The target was holo-[acyl-carrier-protein] synthase from Anaerolineae.

Target sequence: MVLGVGIDIVEIKEIADSIQNEAFLRRVFTHAELKAVERYRNKAEHLAGKFAAKEAFMKAIGAGIQQEVWFTQIEVLSDESGKPHIHASGEAEKRMKETNAAQIHVSISHAGDVAVAVVILDR

Starting nanobody, numbered sequentially along the chain: QVKLQESGGGLVQPGESLTLSCAVSVRRLSLLDLGWYRQAPGKQREMVASIPSPTETNYLDSVKGRFTVSRDNTKNTVKLQMNSLKPEDTAIYYCNAKRFTEGGTINYWGQGTQVTVSS

The predicted pose of the binder on its target:
Amino acid sequence: MVLGVGIDIVEIKEIADSIQNEAFLRRVFTHAELKAVERYRNKAEHLAGKFAAKEAFMKAIGAGIQQEVWFTQIEVLSDESGKPHIHASGEAEKRMKETNAAQIHVSISHAGDVAVAVVILDR
Amino acid sequence: QVKLQESGGGLVQPGESLTLSCAVSVRRLSLLDLGWYRQAPGKQREMVASIPSPTETNYLDSVKGRFTVSRDNTKNTVKLQMNSLKPEDTAIYYCNAKRFTEGGTINYWGQGTQVTVSS
Repeated sequence: MVLGVGIDIVEIKEIADSIQNEAFLRRVFTHAELKAVERYRNKAEHLAGKFAAKEAFMKAIGAGIQQEVWFTQIEVLSDESGKPHIHASGEAEKRMKETNAAQIHVSISHAGDVAVAVVILDR
Repeated sequence: QVKLQESGGGLVQPGESLTLSCAVSVRRLSLLDLGWYRQAPGKQREMVASIPSPTETNYLDSVKGRFTVSRDNTKNTVKLQMNSLKPEDTAIYYCNAKRFTEGGTINYWGQGTQVTVSS
């Protein structure tokens, strides 16, 4: 049973600008997420995808509920095949459990100058 | 371009409360550090509260415990709950947004809203 759906579209340039600031990087991304993108030349594209996924997750858990949820509680990493996964912690995890969601599905795509993510919360 | 509009100011008695609200005209509030500043006549503008994230808040020492800042990234609003107001809190209050860029931090300011606490 689908319990929530969120979608987000972000301009890669906005993320490229913001990640030049170290404080923003540390506020938004976990250490593991930053380490995972170190190998890429196009770090902004990959981080934009992760950012869109975090925003999509916040939308999937619902407006108003997400006021205490923050980006570092929504960790977006890829498995060995390159498939993205979300691990929720802290307040994000609490809000997910309150909706009775047990599964988080995420898909990330890039086209031109934007990144898109869809999140589905499932029982 | 980021536009900010404050509301909720006014004249109150000592000990009363006010809630300031700021509407932020931007596509994505979550990329911005947000806060409230104030300027009393003849004084420099000073930071009152900042809220870079929902879980990280900073306050001027003289308002700690009395003022609470909050943000709603889905409604593009920032609020300042001001309790136990004192005459020394009389000032023009400004909503502030900071955007991080390659060239540094850009500050955006509202027009301000007057708060007057009668003596």

All structures and binding outcomes described here were predicted computationally rather than measured.

The first variant changed proline 52 to isoleucine in the binder's CDR2, and predicted affinity fell. Pro52 had rested against target Arg27, whereas the isoleucine variant could not be placed reliably on the target. The proline ring may have held the loop in a shape that a branched, open side chain did not maintain. The starting design remained the current lead.

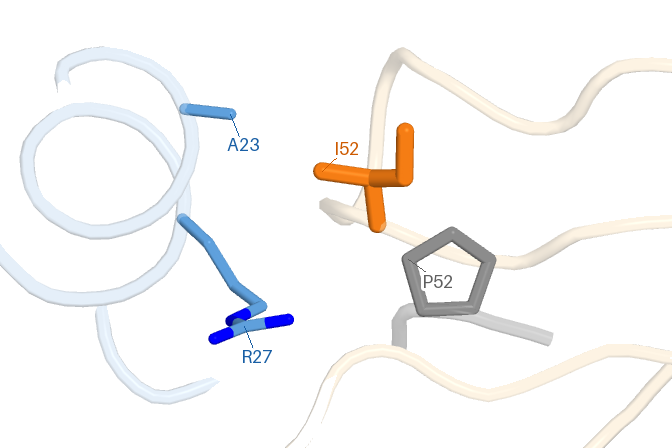
Proline 52 to isoleucine near target Ala23 and Arg27, with the old side chain gray, the new one orange and target residues blue. These views use one predicted model apiece and draw its polar contacts as dashes; the description keeps to bonds found in a majority of the models.

Mutating phenylalanine 100 to isoleucine in CDR3 was predicted to improve binding greatly. Phe100 had contacted target Asn21 and Phe24; Ile100 touched only Asn21, and the nanobody shifted. In CDR1, the backbones of Ser30 and Leu32 gained hydrogen bonds to target Arg27, and Asp33 gained one to target Asn21. The binder gave up its Arg27 salt bridge to target Glu11, its Arg28 contact with Val10 and its Ser30 hydrogen bond to Glu55. The smaller side chain probably allowed CDR1 to settle around the target's Arg27. This variant became the current lead.

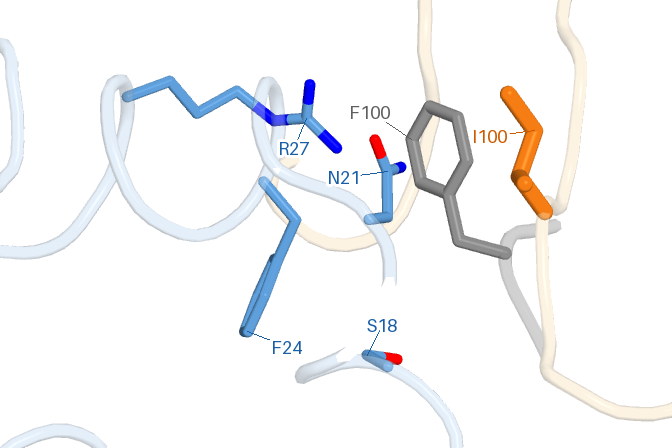
Phenylalanine 100 to isoleucine, with target Ser18, Asn21, Phe24 and Arg27.

With glutamate 102 to arginine, also in CDR3, predicted affinity fell sharply. Glu102 had shared a main-chain hydrogen bond with target Asp17. Despite its complementary charge, Arg102 did not pair with that aspartate and lay against target Gln20. The pose moved and the newly acquired CDR1 hydrogen bonds disappeared. Contacts seen in the starting design returned (binder Arg28 with Val10, Ser30 with Glu55 and Leu31 with Phe51) but apparently did not compensate.

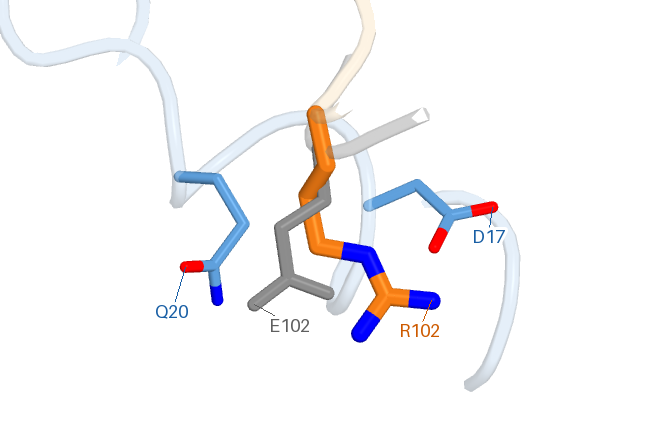
Glutamate 102 to arginine, with target Asp17 and Gln20.

Changing threonine 55 to serine in CDR2 was predicted to be strongly deleterious. Thr55 had made no persistent contact with the target, yet removing its methyl group left the complex without a dependable model. The contacts did not explain this result, although an effect on loop shape was possible.

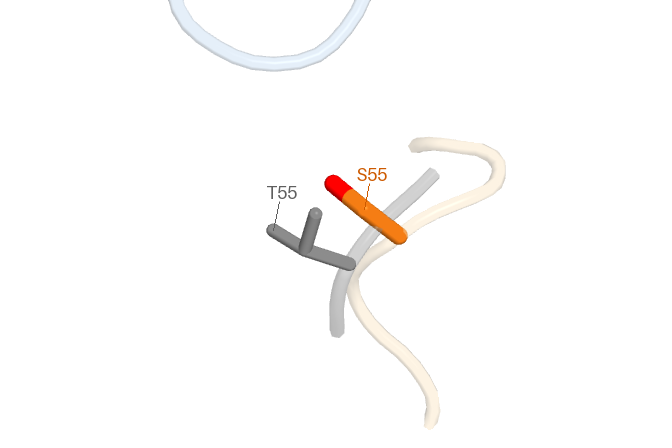
Threonine 55 to serine, overlaid on the earlier pose, with no target residue near enough to show.

The variant carrying isoleucine 100 to tyrosine was a much poorer predicted binder than the current lead. Tyr100 still touched target Asn21, but the nanobody moved, losing the CDR1 hydrogen bonds to target Arg27 and Asn21 and recovering the older contacts with Val10, Phe51 and Glu55. Both phenylalanine and tyrosine had now fared worse than isoleucine, suggesting that an aromatic ring was too bulky here for the favored pose.

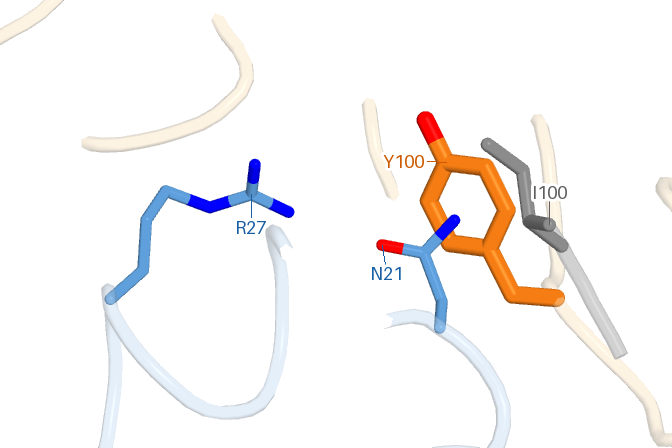
Isoleucine 100 to tyrosine, with target Asn21 and Arg27.

Replacing serine 53 with leucine in CDR2 was predicted to impair binding severely. Ser53 had sat against target Arg26 and Arg27, whereas Leu53 contacted Phe24 and Arg27 in a shifted pose. The backbone hydrogen bonds from binder Ser30 and Leu32 to target Arg27 were lost, as was the salt bridge between binder Arg28 and target Glu14. Leucine found a hydrophobic partner, but seemingly at the cost of displacing CDR1.

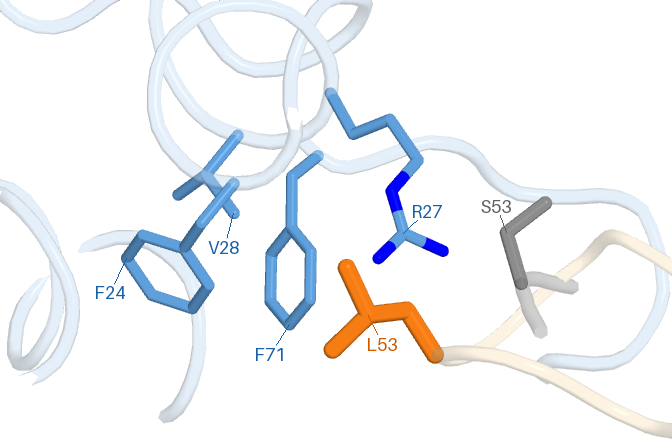
Serine 53 to leucine in the variant's pose, with target Phe24, Arg27, Val28 and Phe71.

Predicted affinity also fell for arginine 99 to lysine in CDR3. Arg99 had hydrogen-bonded to target Ser18, while Lys99 only grazed target Glu14. Binder Arg28 and Leu31 regained contact with target Val10 and Phe51 without offsetting the loss. Because the charge was conserved, the reach and hydrogen-bonding geometry of the guanidinium group were probably what mattered.

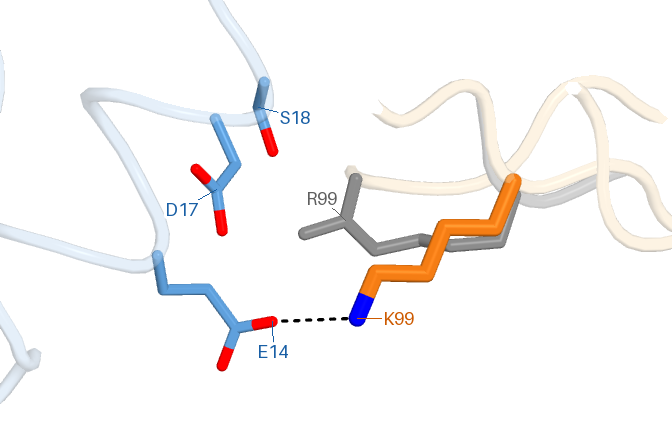
Arginine 99 to lysine, with target Glu14, Asp17 and Ser18.

Mutation of serine 53 to glycine gave a far poorer predicted binder. The contacts with target Arg26 and Arg27 vanished with the side chain, and Gly53 made no lasting replacement, although CDR1 again touched Val10 and Phe51. Glycine may also have loosened the loop. Taken with the leucine result, this suggested that the position needed a side chain, but a compact one.

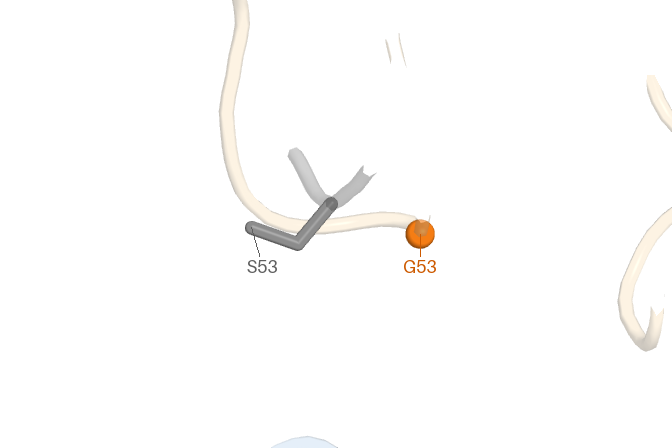
Serine 53 to glycine in the variant's pose, with no target residue near enough to show.

Changing proline 52 to aspartate was predicted to be highly deleterious. In the current lead, the Pro52 backbone accepted a hydrogen bond from target Arg27. Aspartate might have offered that arginine a salt bridge, but no trustworthy binding arrangement emerged. The same had happened with hydrophobic isoleucine, consistent with proline's backbone constraint mattering more than side-chain polarity.

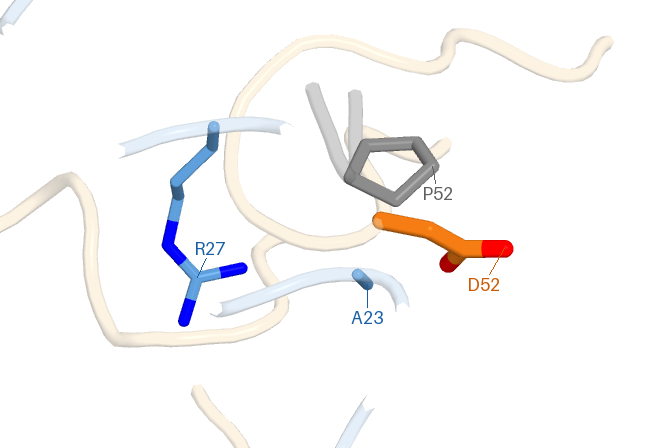
Proline 52 to aspartate, overlaid on the earlier pose, with target Ala23 and Arg27.

For threonine 101 to proline in CDR3, predicted affinity dropped steeply. Thr101 had leaned against target Asp17, which Pro101 scarcely reached, and neighboring binder Arg99 lost its hydrogen bond to target Ser18. The CDR1 contacts with Val10 and Phe51 reappeared. Proline restricts the backbone and lacks an amide hydrogen, so it may have bent this segment away from its fit along the target helix.

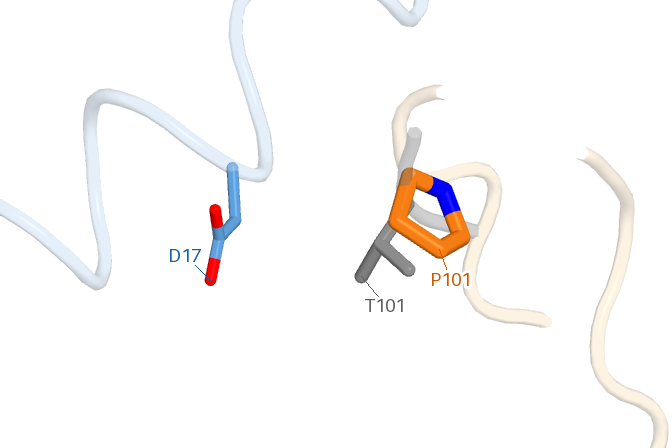
Threonine 101 to proline, with target Asp17.

The mutation of serine 53 to arginine was predicted to impair binding substantially. Where serine had fitted beside target Arg26 and Arg27, the variant yielded no reliable docked structure. A long, positive side chain next to these arginines would plausibly have caused both crowding and repulsion.

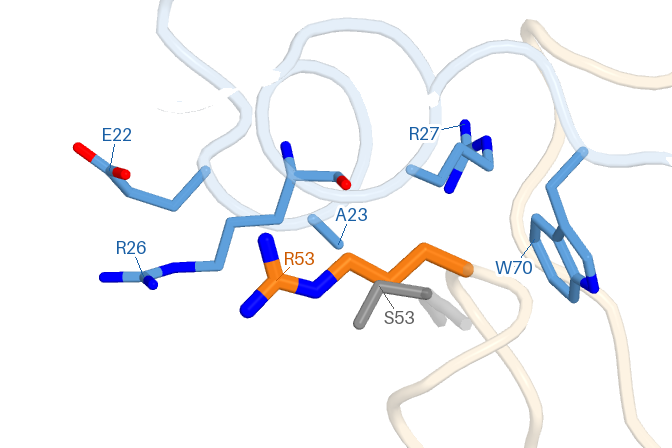
Serine 53 to arginine, overlaid on the earlier pose, with target Glu22, Ala23, Arg26, Arg27 and Trp70.

With serine 53 to threonine, predicted affinity rose. Thr53 preserved the contacts with target Arg26 and Arg27, and the binder's framework residue Thr74 gained a contact with target Ile65. Threonine retains the hydroxyl and adds only a methyl group, which may have filled the space more snugly or steadied CDR2 without displacing CDR1. This variant, which also carried Ile100, became the current lead.

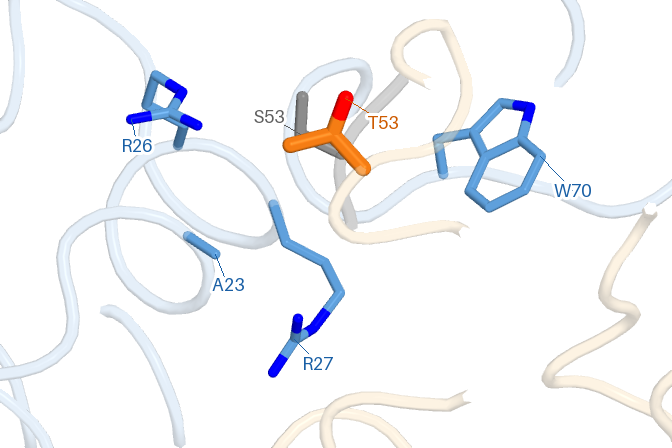
Serine 53 to threonine, with target Ala23, Arg26, Arg27 and Trp70.

Changing proline 54 to arginine in CDR2 produced a much poorer predicted binder. Pro54 had lain against target Trp70. Arg54 instead contacted target Met58 and Phe71, hydrogen-bonded to the backbones of Gln66 and Val69, and bonded through its own backbone to Gln67. However, the pose shifted and CDR1 lost its hydrogen bonds to target Arg27 and Asn21. The richer local contacts apparently did not make up for that loss.

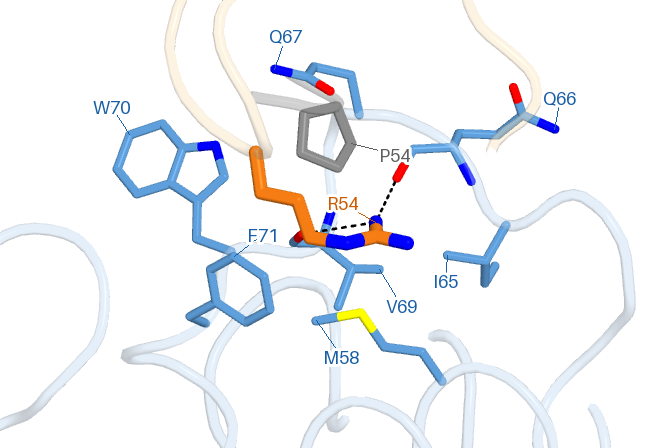
Proline 54 to arginine in the variant's pose, with target Met58, Ile65, Gln66, Gln67, Val69, Trp70 and Phe71.

Mutating threonine 53 to glutamine was predicted to be strongly deleterious. Thr53 had contacted target Arg26 and Arg27; Gln53 kept Arg27 but exchanged Arg26 for Trp70, to which it hydrogen-bonded. The nanobody moved, bringing its Thr55 against target Glu68 and again breaking the CDR1 hydrogen bonds to Arg27 and Asn21. As with leucine and arginine, the side chain was probably too long, and being polar did not rescue it.

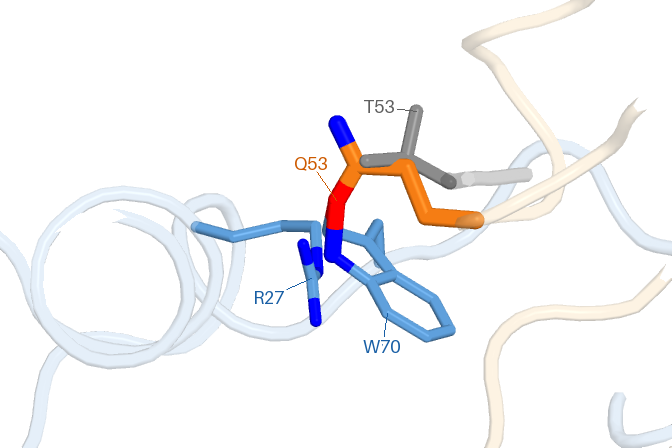
Threonine 53 to glutamine in the variant's pose, with target Arg27 and Trp70.

When threonine 55 to serine was introduced alongside Thr53, predicted affinity fell markedly. As before, Thr55 had no stable target contact, and the serine variant could not be positioned with confidence. The repeated result hinted at a structural role for the branched side chain within CDR2, which the interface contacts could not confirm.

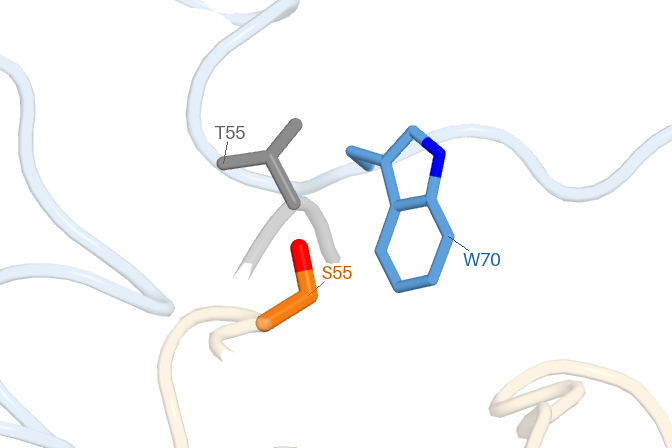
Threonine 55 to serine, overlaid on the earlier pose, with target Trp70.

The best design combined phenylalanine 100 to isoleucine with serine 53 to threonine. It was a far better predicted binder than the starting nanobody, and its interface was modelled with confidence.

Final sequence: QVKLQESGGGLVQPGESLTLSCAVSVRRLSLLDLGWYRQAPGKQREMVASIPTPTETNYLDSVKGRFTVSRDNTKNTVKLQMNSLKPEDTAIYYCNAKRITEGGTINYWGQGTQVTVSS

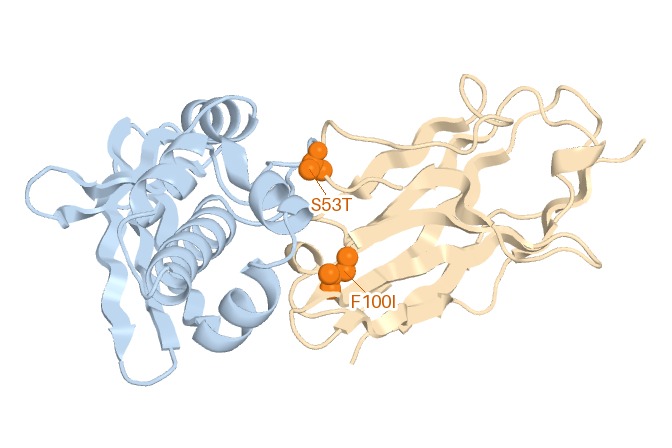
The final complex, with the target pale blue, the binder pale orange and the side chains that differ from the start as orange spheres.

Overall, the predictions favored a binder that surrounded target Arg27, with hydrogen bonds from the backbones of Ser30, Leu32 and Pro52 and a salt bridge from Asp33, which also bonded to target Asn21. Nearby, binder Arg28 paired with target Asp8, Glu14 and Glu55, Leu31 lay against Glu14 and Phe24, and Glu56 paired with Arg26, although these side chains were not varied.

In CDR2, the predictions favored proline at 52, a small hydroxyl-bearing residue at 53 (preferably threonine), proline at 54 against target Trp70, and threonine at 55 despite its lack of direct contact. In CDR3, they favored arginine at 99 to reach target Ser18, a compact aliphatic residue at 100 beside Asn21, and threonine and glutamate at 101 and 102 along Asp17.

They disfavored aromatic rings at 100, glycine or long side chains at 53, proline at 101, arginine at 54 or 102, and even conservative replacements at 55 and 99. New contacts did not improve predicted binding in any variant that gave up the CDR1 backbone hydrogen bonds to target Arg27.